# Nanobody mutations against a phage tail collar domain

The target is the Phage Tail Collar Domain from Azospirillaceae.

Target sequence: MSDSFIGETRYIAGTVIPEGWLKCDGAILPVKKYEALFMVIGWKYGGTPGSGENTTFALPNLMQTPEARSGMTPIIAYRGMFPQQR

Starting nanobody, numbered sequentially rather than by an antibody scheme: QVQLVESGGGLVQPRGSLRLSCAASGFTVSDYFMSWYRQAPGKEREMVSTIFKFTGGTNYSDSVKGRFTISRDNAKNTVYLHMNSLKPEDTAVYYCNAFDGRTNPWGQGTQVTVSS

Co-folded model of the target and the binder:
Amino acid sequence: MSDSFIGETRYIAGTVIPEGWLKCDGAILPVKKYEALFMVIGWKYGGTPGSGENTTFALPNLMQTPEARSGMTPIIAYRGMFPQQR
Amino acid sequence: QVQLVESGGGLVQPRGSLRLSCAASGFTVSDYFMSWYRQAPGKEREMVSTIFKFTGGTNYSDSVKGRFTISRDNAKNTVYLHMNSLKPEDTAVYYCNAFDGRTNPWGQGTQVTVSS
Repeated sequence: MSDSFIGETRYIAGTVIPEGWLKCDGAILPVKKYEALFMVIGWKYGGTPGSGENTTFALPNLMQTPEARSGMTPIIAYRGMFPQQR
Repeated sequence: QVQLVESGGGLVQPRGSLRLSCAASGFTVSDYFMSWYRQAPGKEREMVSTIFKFTGGTNYSDSVKGRFTISRDNAKNTVYLHMNSLKPEDTAVYYCNAFDGRTNPWGQGTQVTVSS
């Protein structure tokens, strides 16, 4: 996982979330705490837009996909390399 | 009205140094995530460095880490890229970018050429 891209999503078979990853459960996060991930995903999945310190964004919610319903855990990286621009 | 203007590019010898400037108008640089990208001929545009809006923390690509430093001067509304120990591989057009979660303006770019 040390060579992941910020915003990369995966399914893992276990329930222990690796360091540098978060569960894709649609959680609302403060932008200030997760600035790098916010630069990658923005408000695409929700949250409270704004310009102040208290603005939030949402993680994707992948808990209803077939993989998650079968017992896998969807995760997203919040640390790592920035993805390339096209 | 929003504008980013890069300057400071040029031809430089290997192991030389340059300072790129990105002057912003129409917005305040501290209200944005400010980044430098670069694009070499035939390659994709890649992130070089960013300075985070809220914490002021910095991030660098592995290829420039330890050699380049991003900084921000709020009084001049300008972001800098201090480039040291330059290599021919650093030859590219360097672009300034701003991001606030809604808008993503780019500058026109400034050419940096490191002779071999």

Nothing here is measured in a lab: the structures are computed, and each effect is judged by how a model rates the interface.

1. What happens when the starting nanobody, the first baseline, takes T55N in CDR2 and R102H in CDR3? Prediction: The mutant is far inferior by the score. In the baseline, binder T55 hydrogen-bonds to target E35 through both backbone and side chain, while binder R102 rests against target W43. The mutant cannot be placed reliably, so its contacts are unknown. Losing the threonine hydroxyl or the long reach of arginine could each be responsible.

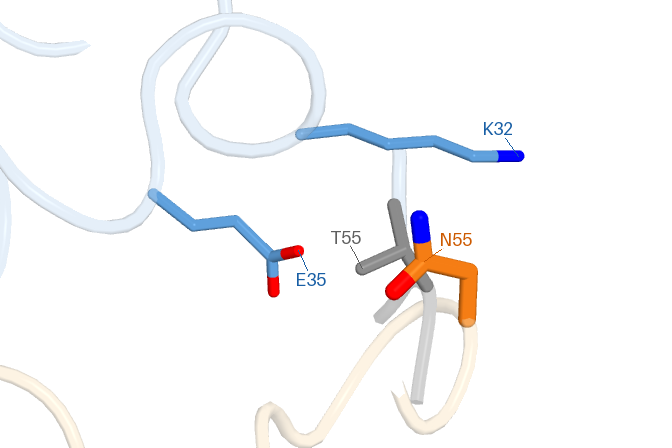
T55N overlaid on the baseline pose near target K32 and E35, with the old side chain gray, the new one orange and target residues blue. These views use one predicted model apiece and draw its polar contacts as dashes; the text counts only contacts that most of the models share.

2. How does F99I, in CDR3, compare with the baseline? Prediction: It is predicted to diminish binding sharply. The ring of binder F99 lies against F38 and M39, a hydrophobic patch on a target helix, and the mutant has no dependable pose. Isoleucine is also hydrophobic, but it branches close to the backbone, which suggests that shape matters here and greasiness alone is not enough.

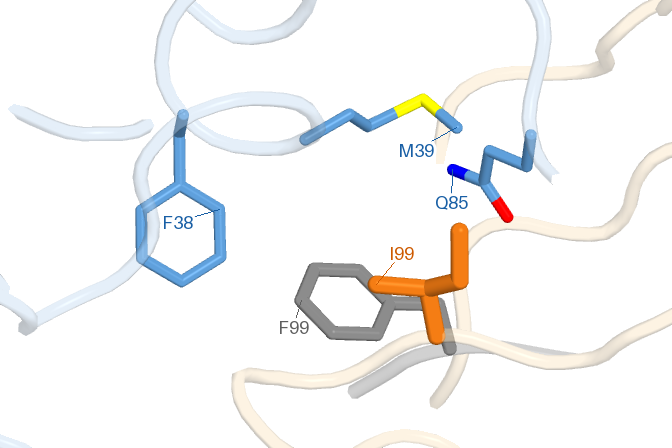
F99I beside target F38, M39 and Q85.

3. What follows from pairing F99S with G101E in CDR3? Prediction: This mutant comes out far behind in the prediction. Serine removes the ring that covers target F38 and M39, while glutamate adds bulk and charge where binder G101 only grazes target F38 and W43. Either could disturb the fit, but no trustworthy complex emerges to show how.

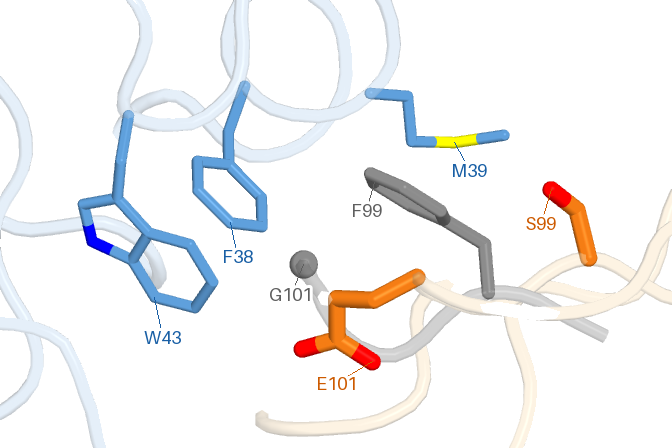
F99S and G101E with target F38, M39 and W43.

4. How does the nanobody fare with F33M in CDR1 and G101D in CDR3? Prediction: The pair is predicted to impair binding severely. Binder F33 sits against target E35, F38 and M39, whereas the mutant's placement is uncertain. Flexible methionine may be a poor substitute for a flat ring, or aspartate may restrict the loop at the former glycine. The two effects cannot be separated.

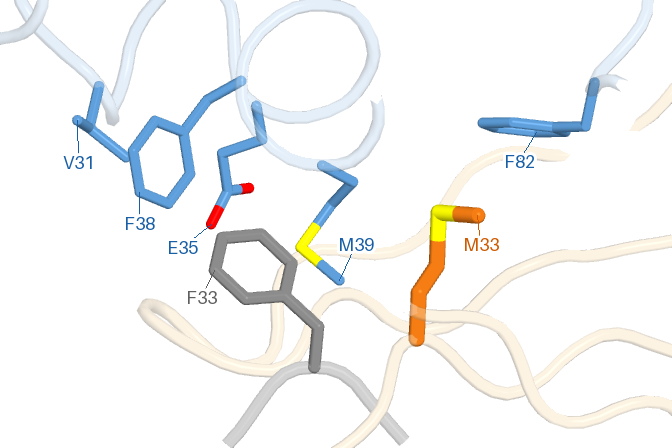
F33M among target V31, E35, F38, M39 and F82.

5. What is the effect of the adjacent CDR2 mutations F54L and T55S? Prediction: By the score, the result is greatly inferior. Binder F54 spreads across target V31, K32, E35, G52 and E53, and both binder positions hydrogen-bond to target E35. The mutant settles into no convincing arrangement. Leucine stays hydrophobic and serine keeps a hydroxyl, so the loop seems sensitive to size or shape at one or both positions.

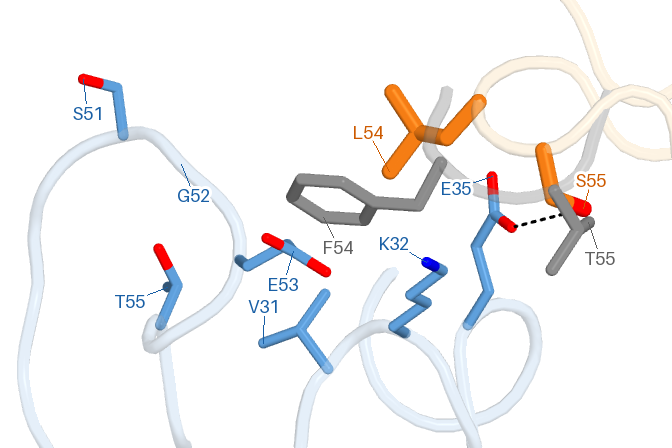
Binder F54L and T55S facing target V31, K32, E35, G52 and E53.

6. Where does K53M, alone in CDR2, leave the design? Prediction: It falls far behind in the prediction. Binder K53 hydrogen-bonds through its backbone to target E35 and also bonds to the backbone of target S51. Methionine has a similar length but no charged amino group. Loss of the S51 link is a plausible cause, though the mutant's pose is too uncertain to confirm it.

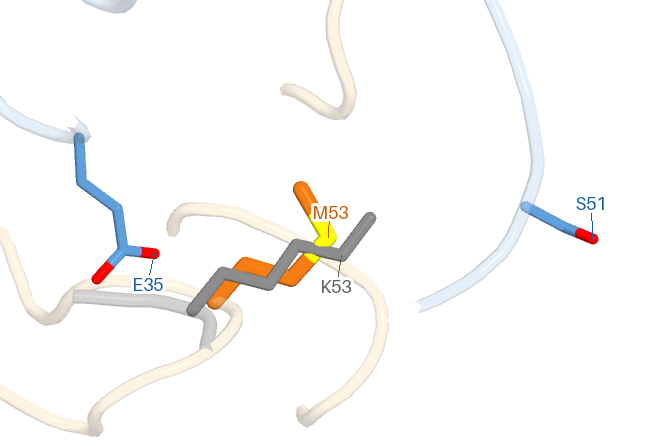
K53M next to target E35 and S51.

7. What does N59Q, in CDR2, do? Prediction: It is predicted to improve binding, and the mutant becomes the baseline. Binder N59 leans on target F82. Glutamine keeps that contact and adds a hydrogen bond to the backbone of target G80. One extra methylene apparently lets the same amide group reach a partner in this target loop without giving up its packing.

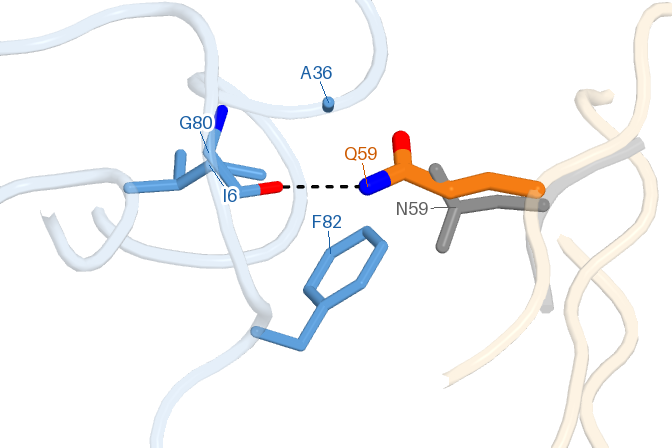
N59Q with target I6, A36, G80 and F82.

8. With Q59 in place, how does F99N in CDR3 fare? Prediction: It is about level by the score, so the baseline keeps F99. Packing against target F38 and M39 gives way to a hydrogen bond from asparagine to the backbone of M39, and binder W106 gains contact with target Q85. These gains may offset the missing ring, so an aromatic side chain is not the only workable choice here.

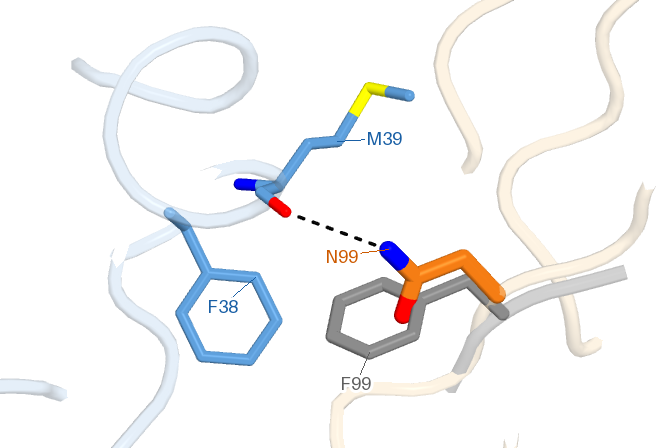
F99N alongside target F38 and M39.

9. What comes of combining T50E in CDR2 with F99Y in CDR3? Prediction: Together they are predicted to diminish binding greatly. Binder T50 touches target M39 and F82, and binder F99 touches target F38 and M39. No reliable pose shows the replacements at work. Glutamate would bring a charge into hydrophobic surroundings and tyrosine a hydroxyl, and either may be costly to bury.

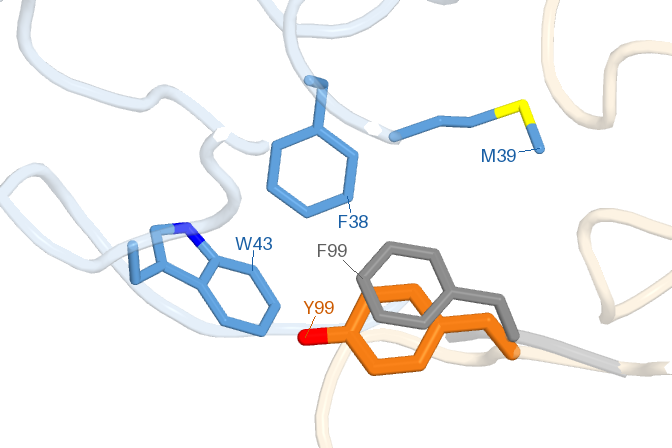
F99Y overlaid on the baseline pose, with target F38, M39 and W43.

10. How do F33W in CDR1 and N97Q in CDR3 affect the design? Prediction: They are predicted to boost binding, and both join Q59 in the baseline. Tryptophan keeps the old contacts with target E35, F38 and M39, reaches target V31 and adds a hydrogen bond to E35. Elsewhere, binder E44 meets target Q84, while binder T55 stops packing against E35. A larger ring with an NH donor seems well suited to this partly greasy, partly acidic surface. Binder position 97 has no persistent target contact before or after, but an indirect contribution cannot be excluded.

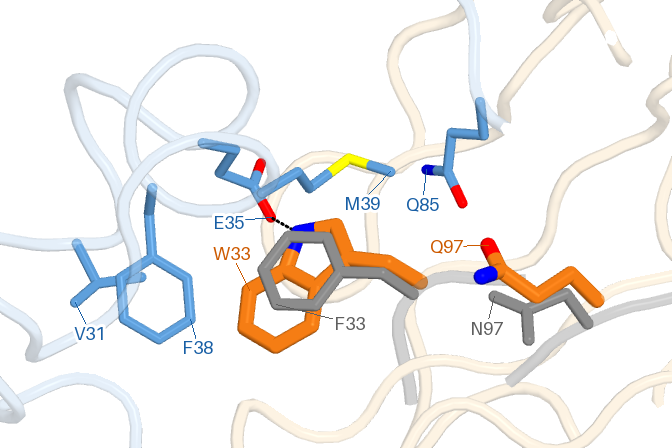
F33W and N97Q with target V31, E35, F38, M39 and Q85.

11. What happens when CDR3 receives F99L and G101P? Prediction: The mutant trails the baseline by a wide margin in the prediction. Leucine replaces the ring on target F38 and M39, and proline replaces a glycine that only brushes target F38 and W43. The new contacts cannot be read with confidence. Poorer packing, a stiffened loop or both could account for the drop.

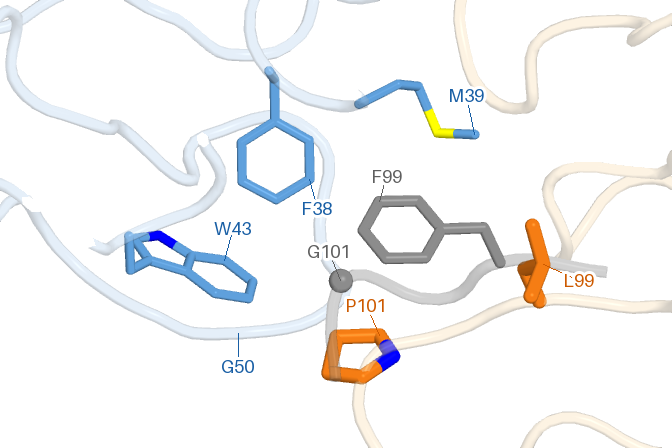
F99L and G101P near target F38, M39, W43 and G50.

12. How does F54H in CDR2, together with D100E in CDR3, compare? Prediction: It is inferior by the score. Histidine keeps the backbone hydrogen bond to target E35 and still lies against target K32, E35 and E53, but loses phenylalanine's contacts with target V31 and G52. Binder position 100 merely skims target W43 with either acid. The smaller, more polar ring is the likelier cause, although it is not tested alone.

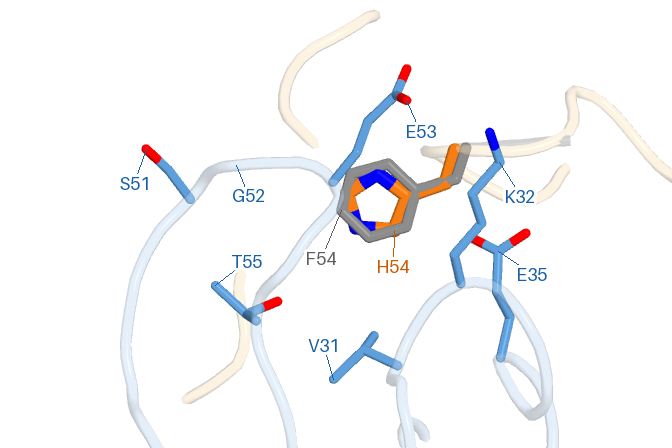
F54H surrounded by target V31, K32, E35, G52 and E53.

13. What results from W33T in CDR1 plus D100V in CDR3? Prediction: Binding is predicted to be heavily impaired. Binder W33 spans target V31, E35, F38 and M39 and hydrogen-bonds to E35, while binder D100 has only a glancing contact with target W43. The mutant has no well-defined position on the target. Threonine is probably too small to cover the same surface, though valine may also alter CDR3.

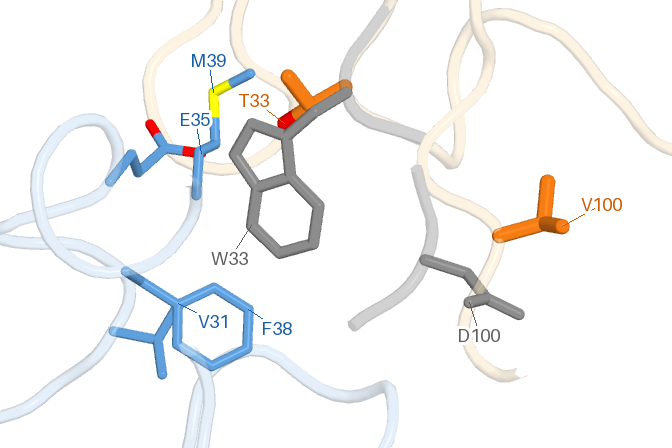
W33T and D100V overlaid on the baseline pose, with target V31, E35, F38 and M39.

14. Where do the CDR3 mutations F99L and D100S take the design? Prediction: It ends up far behind in the prediction. Leucine holds on to target M39 but loses target F38, and serine sits at the fringe of target W43 and G50. Binder W33 also stops packing against target E35, binder Y37 loses its hydrogen bond to target Q85, and binder E44 parts from target Q84. This spread suggests that a local change in CDR3 can shift how the whole nanobody sits.

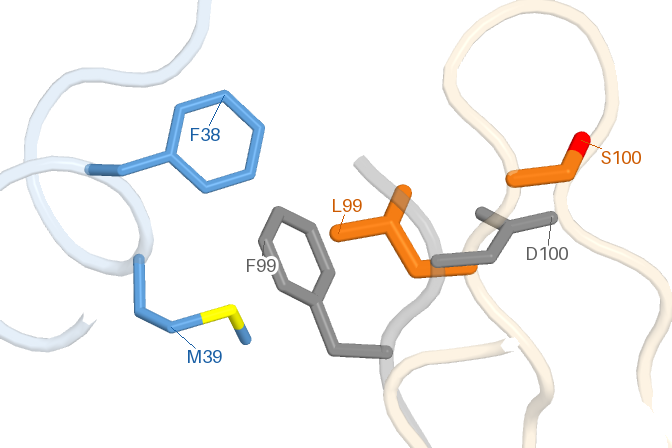
F99L and D100S beside target F38 and M39.

15. What is the effect of W33F in CDR1 with K53R in CDR2? Prediction: The combination is predicted to diminish binding. Phenylalanine still meets target E35, F38 and M39, but gives up target V31 and the hydrogen bond to E35. Arginine preserves lysine's hydrogen bonds to target E35 and S51 and adds packing on S51. Since binder Q97 remains, the result supports a role for tryptophan, although arginine may carry a cost of its own.

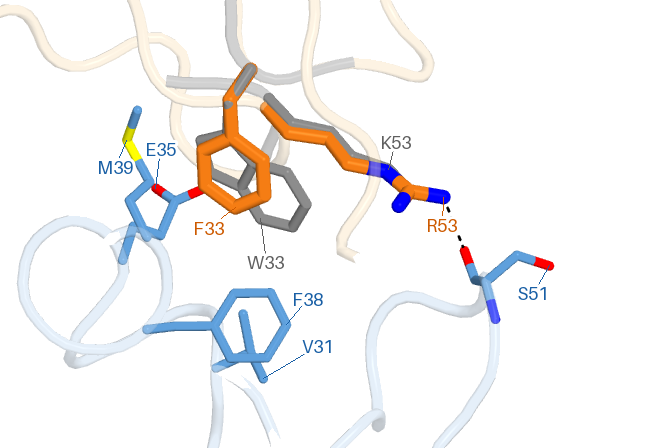
W33F and K53R with target V31, E35, F38, M39 and S51.

16. How does the baseline respond to F99W in CDR3? Prediction: The mutant comes out behind in the prediction. Tryptophan covers target F38 and M39 as phenylalanine does, and binder D62 gains contact with target M81. However, the hydrogen bond from binder Y37 to target Q85 disappears, as does the packing of binder E44 on target Q84 and binder T50 on target F82. The bulkier ring may fit only by nudging the rest of the interface.

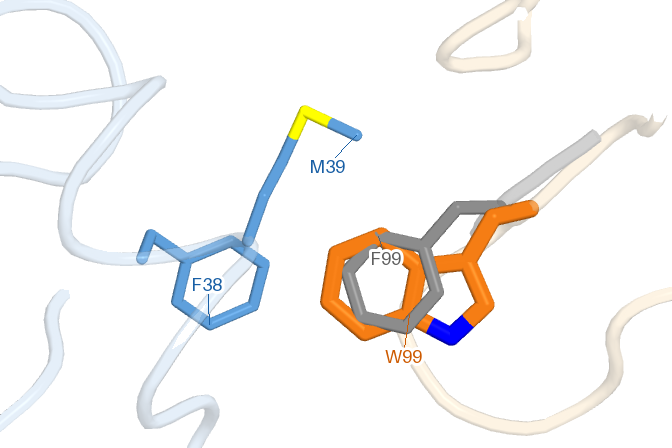
F99W against target F38 and M39.

17. What does F54V, alone in CDR2, do? Prediction: It is predicted to impair binding drastically. Binder F54 bridges target V31, K32 and E35 in the helical region and target G52 and E53 in a loop. With valine, no credible pose is found. Its short, branched side chain probably cannot span both surfaces, which also fits the setbacks of the double mutants with leucine or histidine here.

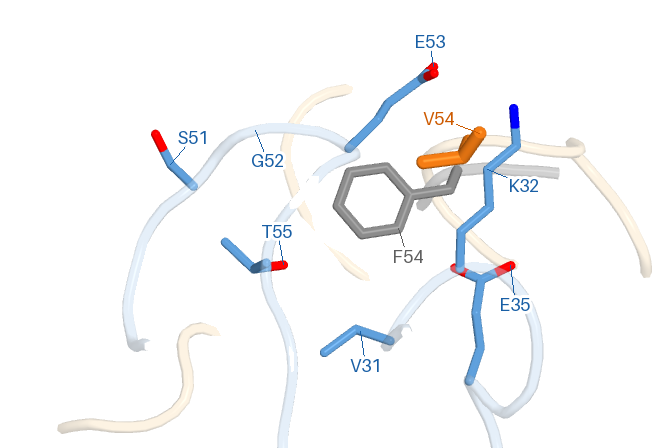
F54V overlaid on the baseline pose, with target V31, K32, E35, G52 and E53.

The best design is mutant 10, which carries F33W, N59Q and N97Q. It is far superior to the start by the score, and its interface is predicted with moderate confidence.

Final sequence: QVQLVESGGGLVQPRGSLRLSCAASGFTVSDYWMSWYRQAPGKEREMVSTIFKFTGGTQYSDSVKGRFTISRDNAKNTVYLHMNSLKPEDTAVYYCQAFDGRTNPWGQGTQVTVSS

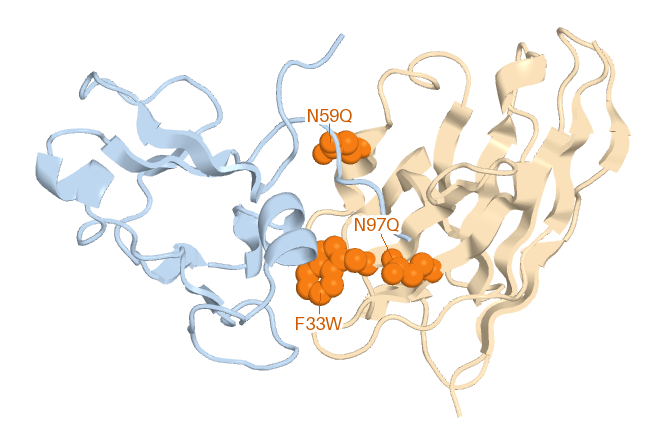
The final complex, with the target pale blue, the binder pale orange and the side chains that differ from the start as orange spheres.

Against this target, the predictions favor aromatic side chains of the proper size over the helical surface formed by target V31, E35, A36, F38 and M39. That means tryptophan at binder position 33, where it can also hydrogen-bond to E35, and phenylalanine at 54 and 99, beside the untested binder F52. Asparagine is a comparable option at 99, though it is tried only before F33W and N97Q arrive.

Around that core, the predictions favor polar groups that reach their partners: binder K53 to the backbone of target S51, binder T55 to target E35, and binder Q59 to the backbone of target G80. Binder M47 and T50 rest on target F82, and binder R102 on target W43. The unmutated framework residues Y37, E44 and R45 hold the target's Q84 to R86 tail, with a salt bridge from E44 to target R86.

The predictions disfavor methionine at binder position 53, smaller side chains at 33 or 54, and isoleucine or tryptophan at 99. Charge at 50, leucine, serine or tyrosine at 99, and replacements at 55 or 100 to 102 also warrant caution, though here, as at 33, the evidence comes only from paired mutations.